Fitting a nanobody to a DUF6578 domain protein

A surface that mixes carboxylates with aromatic rings poses a double problem: a binder must cover the nonpolar groups without stranding the charges away from water. Such a site lies on a DUF6578 domain-containing protein from Nocardioides. All structures and binding outcomes here come from computation, not measurement.

Target sequence: MDALVWVDAYEVQCCGEPFTVGLNVTWPMSGQLNIAAFMELTGADTAASVSMAVDRHARRAEDTVDHTGTVTRIERYRCRHAQGHVVPGTVEVRPIFEADGWEPEEDGVDFVGYLVTLTDIQRAVEG

Starting nanobody: QVQLQESGGGLVQPGGSLRLSCAASGLTSIGYSISWYRQAPGKERELVATTFFGTPKVQYADSVKGRFTISRDNAKNTVSLQMNSLKPEDTAVYYCNLTLFESPLRDKYWGQGTQVTVSS

Folding the sequences together gives this model.
Amino acid sequence: MDALVWVDAYEVQCCGEPFTVGLNVTWPMSGQLNIAAFMELTGADTAASVSMAVDRHARRAEDTVDHTGTVTRIERYRCRHAQGHVVPGTVEVRPIFEADGWEPEEDGVDFVGYLVTLTDIQRAVEG
Amino acid sequence: QVQLQESGGGLVQPGGSLRLSCAASGLTSIGYSISWYRQAPGKERELVATTFFGTPKVQYADSVKGRFTISRDNAKNTVSLQMNSLKPEDTAVYYCNLTLFESPLRDKYWGQGTQVTVSS
Repeated sequence: MDALVWVDAYEVQCCGEPFTVGLNVTWPMSGQLNIAAFMELTGADTAASVSMAVDRHARRAEDTVDHTGTVTRIERYRCRHAQGHVVPGTVEVRPIFEADGWEPEEDGVDFVGYLVTLTDIQRAVEG
Repeated sequence: QVQLQESGGGLVQPGGSLRLSCAASGLTSIGYSISWYRQAPGKERELVATTFFGTPKVQYADSVKGRFTISRDNAKNTVSLQMNSLKPEDTAVYYCNLTLFESPLRDKYWGQGTQVTVSS
């Protein structure tokens, strides 16, 4: 079973590890998504398909559950923001093979993270 | 509400040094980055240096590498920019920027700026 998972750039930068297509990962994930925000970034169809997001900063332990899966696709997202919202027409999406959470800074362009396709996703038994 | 206060600007001769500070208040202890930007008259604002909460990694614009050092004092919620070997082209208003990570989006806050002038 495949899942579409958001990995915010900050989750890799602060406390995560680089990952690549083909890697088996175990990530703490939340199903509590800000759908309106995802609609701004990804459009409605993609936002409806995002099932979980990596969250290493949840305020309550019960708000996340570890899942394992194999990375099969990574799409990097960049856009501009104004007043906390995506500037329409500025979203750049690029498929990539390796993700390390770091991109060169460009004035006014925010690297926000990755949409990741995981296959064989399973909830970890120690949850 | 998040507020940022820059300090440490001034007039200095070429080759001199200045240290800028940015004090942040109103933070709720979530993910963020703090950056220094600068803007010279008639030019677009440009990124100078960035720190991130929760990691020792920092980033610099190529034009300041080796001359500027950004550092963080977590106890005081301050970020400093040590500027050495200053050149006339470093003359600008320097702004502190805080970017909150409101996943998957970003929300940005700016200070009022501090003037740095490098002149004979």

Numbering is sequential along each chain, not by an antibody scheme, and all mutations are in the binder. Initially, its CDR2 loop lies against target Tyr10, Gln13 and Trp102, while CDR3 reaches target Trp6, Asp8 and Asp110. Each step is compared with the baseline, the best design so far.

The first step, Gly31→Leu/Gly54→Arg/Lys57→Arg, is favored by the calculation and becomes the baseline. Leu31 in CDR1 covers target Tyr10 and His57, whereas glycine only grazed the tyrosine. Arg54 makes little contact. Arg57 leaves the lysine's place on target Trp102 to hydrogen-bond with the backbone of target Val12 and Gln13, a role suited to its several donors. Either new attachment could explain the gain.

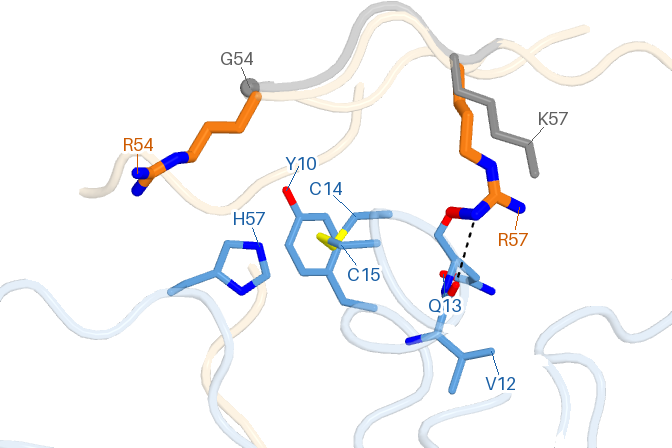
Lys57→Arg and Gly54→Arg near target Tyr10, Gln13 and His57, with the old binder overlaid on the new pose (old side chains gray, new orange, target blue). These views use one predicted model apiece and draw its polar contacts as dashes; the text counts only contacts that most of the models share.

Ile30→Ser/Phe53→Ser leaves predicted binding essentially unchanged, and the baseline stays. Neither residue at 30 holds steady contact with the target. Ser53 loses the backbone hydrogen bond to target Tyr10, yet the phenyl ring appears dispensable.

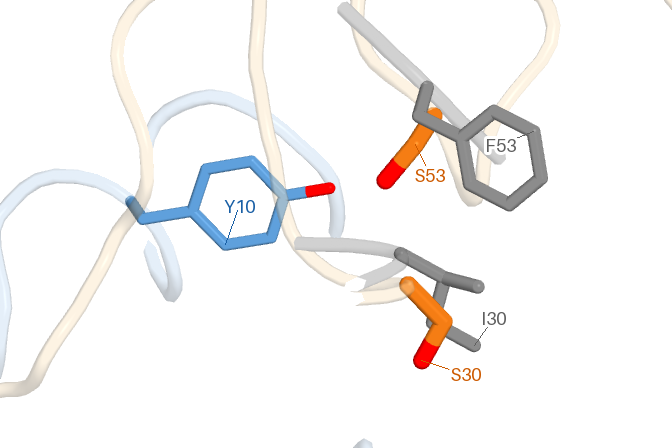
Phe53→Ser and Ile30→Ser, with target Tyr10.

Phe53→Trp/Phe101→Leu/Arg106→Asp is predicted to destabilize the complex greatly and is discarded. No reliable pose emerges. In CDR3, Phe101 rested on target Tyr10 and Arg106 formed a salt bridge with target Asp8. An aspartate at 106 would face both that carboxylate and target Asp110, so repulsion is a plausible cause.

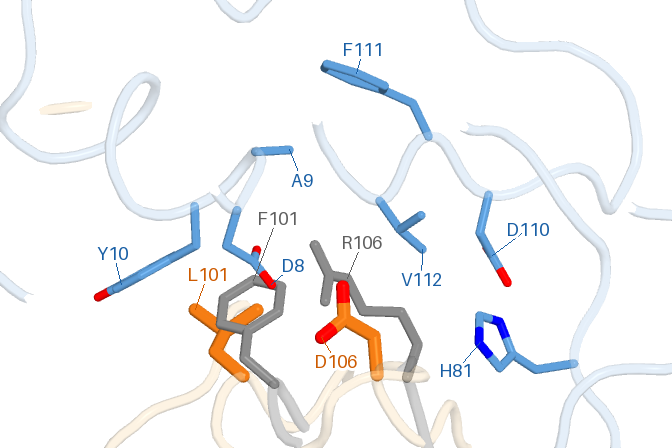
Arg106→Asp and Phe101→Leu, overlaid on the earlier pose near target Asp8, Tyr10 and Asp110.

Leu31→Lys/Pro104→Trp/Arg106→Thr is strongly disfavored by the calculation. The model cannot place this variant with confidence. Pro104 sat against target Trp6, Ala37, Phe38 and Leu41, where an indole may not fit, but the salt bridge at 106 and the leucine on target Tyr10 are also removed.

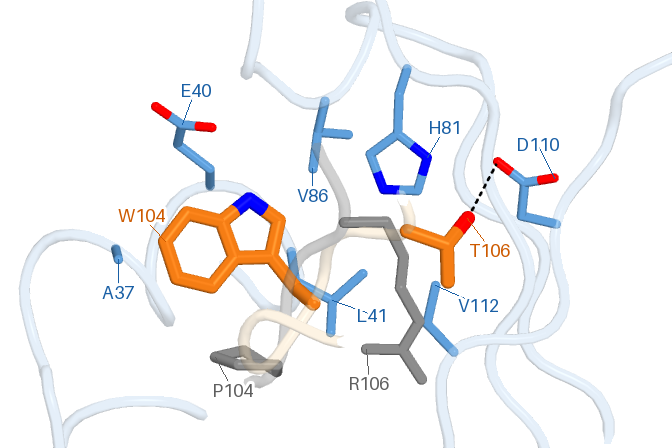
Pro104→Trp and Arg106→Thr near target Ala37, Leu41 and Asp110.

With Leu31→Val/Phe101→Tyr/Asp107→Tyr, the nanobody is predicted to bind far more weakly. The shorter valine scarcely reaches target Tyr10, and Tyr107 loses the aspartate's hydrogen bond to the backbone of target Gly84. Binder Tyr37 also parts from target Glu105. Tyr101 adds a hydrogen bond to target Glu11, apparently too little to compensate.

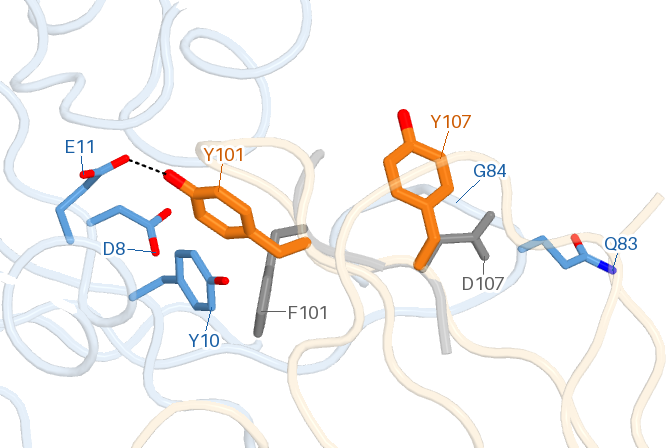
Phe101→Tyr and Asp107→Tyr near target Tyr10, Glu11 and Gly84.

Arg54→Gln/Phe101→Asp/Pro104→Phe is computed to be highly unfavorable. Without a trustworthy pose, the reasons are conjectural. Arg54 had only light contacts, but Asp101 replaces a ring on target Tyr10 with a charge near target Asp8, and phenylalanine may crowd the proline's niche.

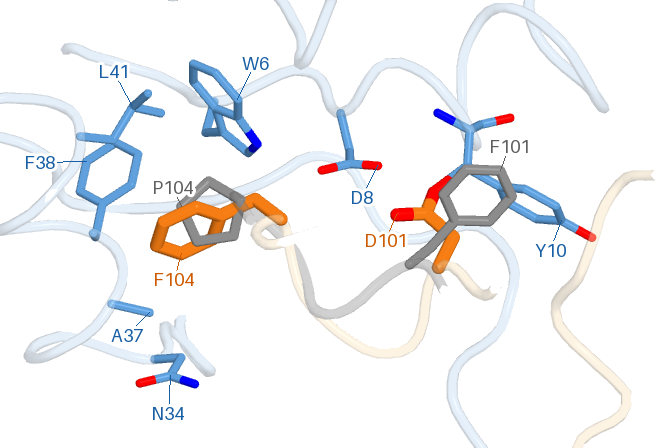
Pro104→Phe and Phe101→Asp near target Trp6, Asp8, Tyr10 and Phe38.

The calculation is indifferent to Phe52→Gln/Arg106→Tyr, so the baseline stands. Gln52 gives up most of the ring's contact with target Tyr10 and Gln13. Tyr106 loses the salt bridge but still lies along target His81, Asp110 and Val112, and hydrogen-bonds to the backbone of target Phe111. A large side chain with a donor can apparently substitute for the positive charge.

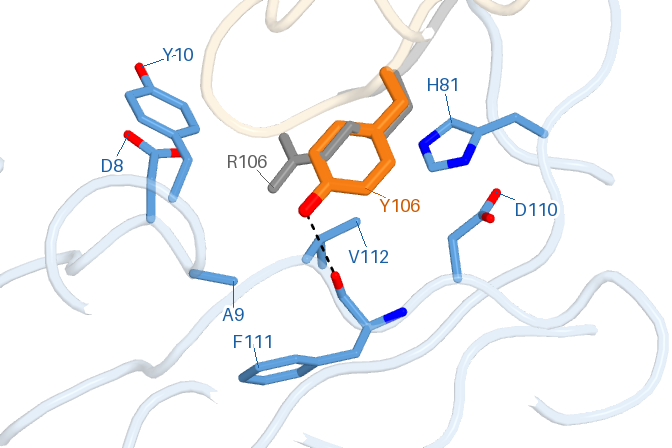
Arg106→Tyr among target Asp8, His81, Asp110, Phe111 and Val112.

Thr55→Ser/Phe101→Tyr/Ser103→Val is predicted to stabilize the complex, and all three mutations are carried forward. Ser55 adds a hydrogen bond to the backbone of target Cys14, while nearby Arg57 gains one to target Gly16 and a salt bridge with target Glu17. Tyr101 remains on target Tyr10. Val103 trades hydrogen bonds with target Trp6 and Asp8 for packing on Asp8. A better-seated CDR2 may account for the gain.

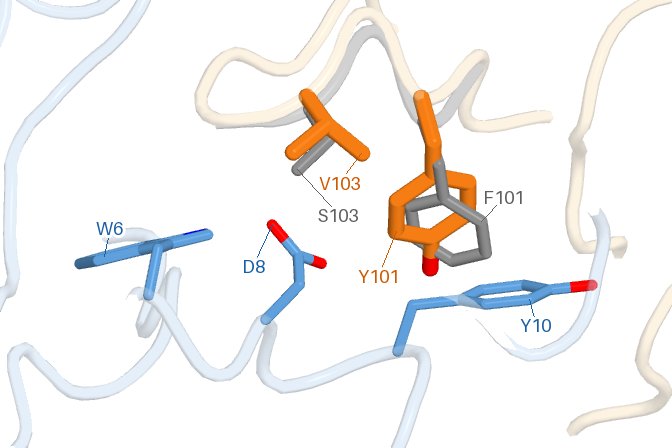
Ser103→Val and Phe101→Tyr beside target Trp6, Asp8 and Tyr10.

Pro104→Tyr/Leu105→Pro/Asp107→Tyr is heavily disfavored by the calculation. Tyr104 turns toward target Glu40 and His85, abandoning target Trp6, Phe38 and Leu41. Pro105 leaves target Ala37, and Tyr107 again lacks the bond to target Gly84. CDR3 seems to have lost its hydrophobic anchor.

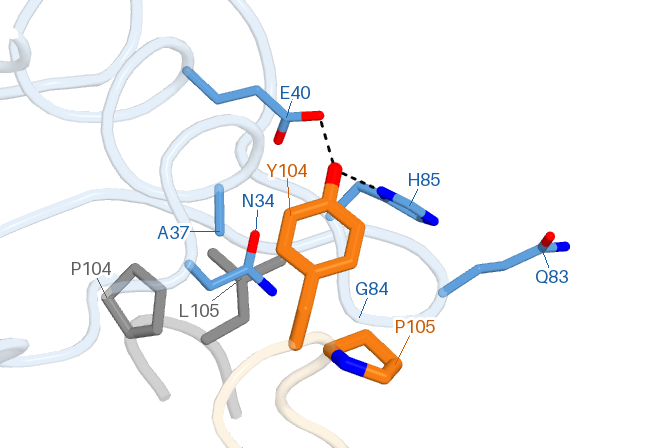
Pro104→Tyr and Leu105→Pro near target Ala37, Glu40 and His85, with the old binder overlaid on the new pose.

The Ser55→Gly/Asp107→Phe variant is predicted to bind more weakly. Both mutations remove hydrogen bonds to the target backbone, at Cys14 and Gly84 respectively, and binder Arg57 loses two more. Phe107 lies against target Gln83 and Gly84, but that packing seems a poor exchange.

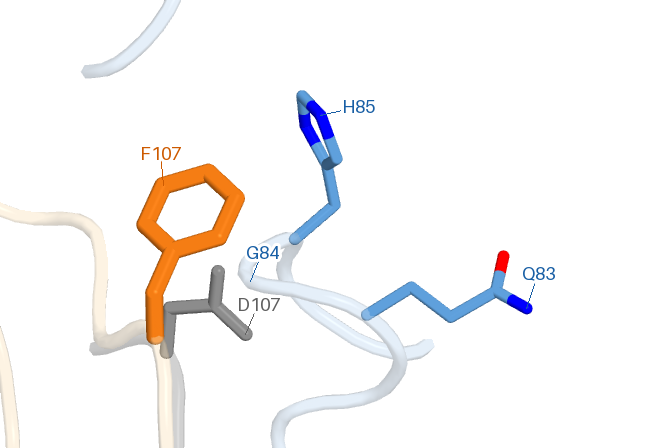
Asp107→Phe beside target Gln83, Gly84 and His85.

Phe53→Ser/Gln59→Trp is computed to be favorable and gives a new baseline. Ser53 keeps the backbone hydrogen bond to target Tyr10 and adds another, and Arg54 now bonds to that residue too. Trp59 offers target Trp102 a broader surface than glutamine did. Serine at 53 brought no gain earlier, which hints at the tryptophan, although the surrounding sequence has changed.

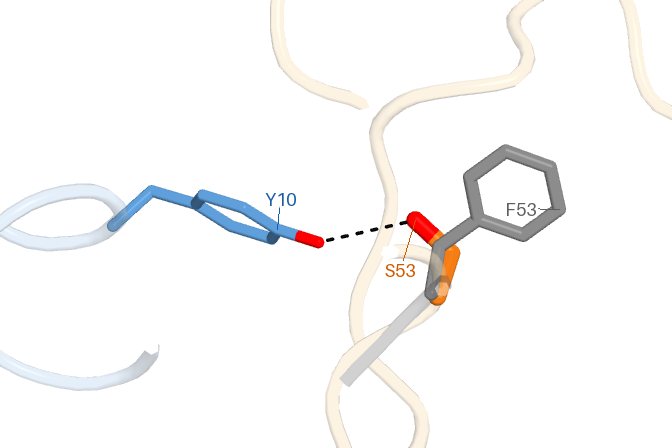
Phe53→Ser beside target Tyr10.

Ser33→Thr/Ser55→Gly/Arg57→Leu is predicted to destabilize the complex. Thr33 in CDR1 gains packing on target Tyr10, but Gly55 loses hold of the target. Leu57 still touches target Cys14, yet its hydrocarbon side chain can supply neither the arginine's hydrogen bonds nor its salt bridge with target Glu17.

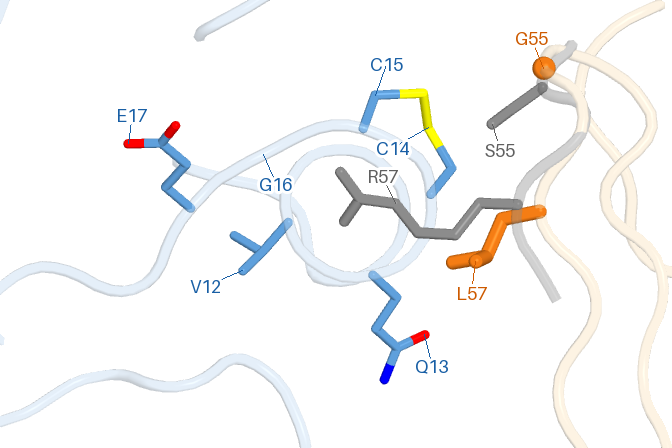
Arg57→Leu and Ser55→Gly along target Val12 to Glu17.

For Thr50→Ile/Arg57→Lys/Tyr101→Asp, the computed outcome is very unfavorable. No dependable pose is found. Thr50 in CDR2 only brushed target Trp102, and lysine at 57 was compatible with a pose in the starting design. Suspicion therefore falls on Asp101, now present in two variants that lack one.

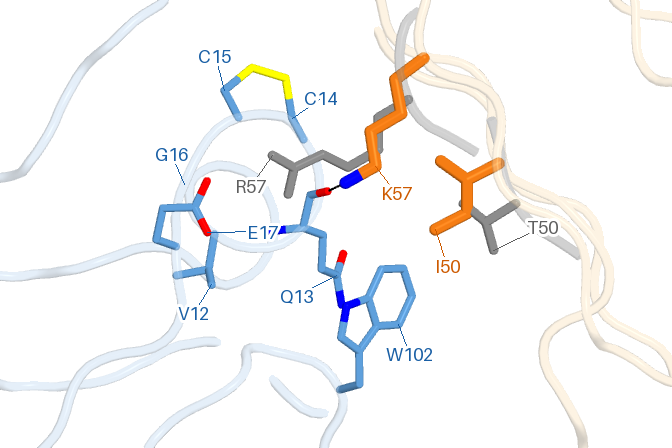
Arg57→Lys and Thr50→Ile near target Gln13, Glu17 and Trp102.

Phe52→Ser/Arg57→Thr/Lys108→Tyr is predicted to bind much more weakly. Ser52 retains only target Tyr10 among the ring's partners, and Thr57 seems too short to span the target loop. Binder Ser53 and Trp59 also lose contacts. In CDR3, Tyr108 reduces a salt bridge with target Asp110 to a hydrogen bond.

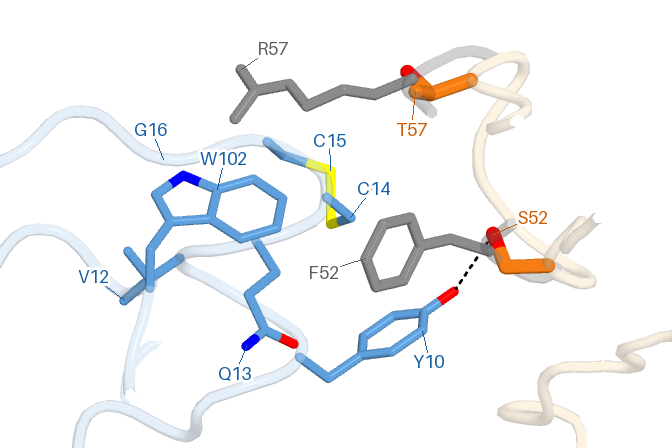
Arg57→Thr and Phe52→Ser near target Tyr10, Gln13, Cys14 and Trp102.

The calculation strongly disfavors Tyr32→Leu/Ser53→Thr/Leu105→Phe. The nanobody shifts, and Leu32 displaces Leu31 from target Tyr10 and His57. Thr53 loses its bonds to that tyrosine, and Phe105 leaves target Ala37 and Glu40. The contacts do not reveal which mutation triggers the shift.

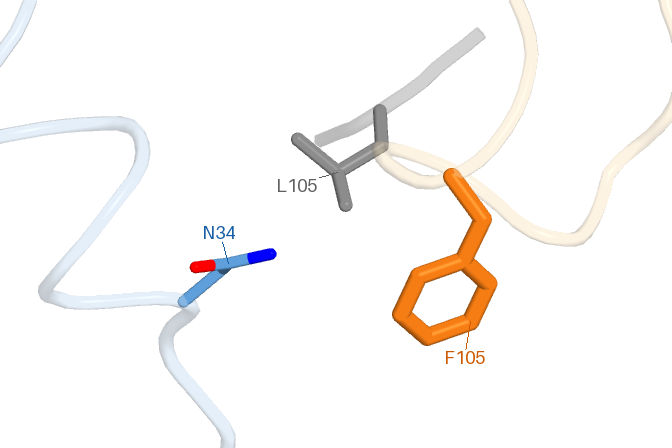
Leu105→Phe with target Asn34, the old binder overlaid on the new pose.

Thr50→Arg/Arg54→Thr/Tyr101→Lys is computed to be roughly neutral and is not adopted. Arg50 hydrogen-bonds to target Gln13, Thr54 bonds to target Tyr10 and His57, and Lys101 stays on that tyrosine while pairing with target Glu11. Contacts lost by binder Leu31, Ser53 and Asp107 may offset these gains.

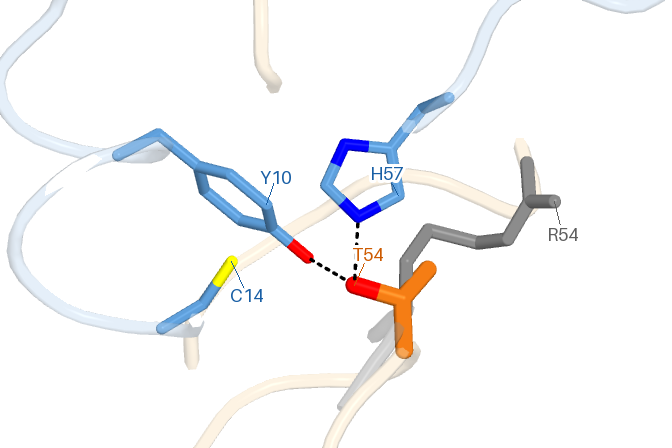
Arg54→Thr near target Tyr10, Cys14 and His57.

The best design is thus the baseline reached with Phe53→Ser/Gln59→Trp, which also carries Leu31, Arg54, Ser55, Arg57, Tyr101 and Val103. It has a confidently modelled interface and is predicted to bind far more tightly than the starting nanobody.

Final nanobody: QVQLQESGGGLVQPGGSLRLSCAASGLTSILYSISWYRQAPGKERELVATTFSRSPRVWYADSVKGRFTISRDNAKNTVSLQMNSLKPEDTAVYYCNLTLYEVPLRDKYWGQGTQVTVSS

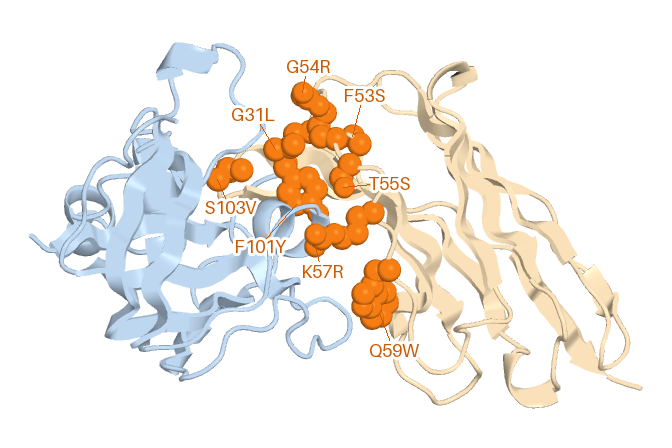
The final complex, with the target pale blue, the binder pale orange and the changed side chains as orange spheres.

Because mutations came in groups, individual preferences remain inferences. The predictions favor surrounding target Tyr10 with leucine at binder position 31, a hydrogen-bonding serine at 53 and an aromatic ring at 101, where lysine also seems tolerated. They favor Ser55 and Arg57 as donors to the target loop from Gln13 to Glu17, with Phe52 and Trp59 covering target Trp102.

In CDR3, the predictions favor compact Pro104 in the target's hydrophobic niche, arginine or perhaps tyrosine at 106, Asp107 bonded to target Gly84, and Lys108 opposite target Asp110. They argue against aspartate at 101 or 106, aromatic rings at 104 or 107, glycine at 55, and short or nonpolar side chains at 57.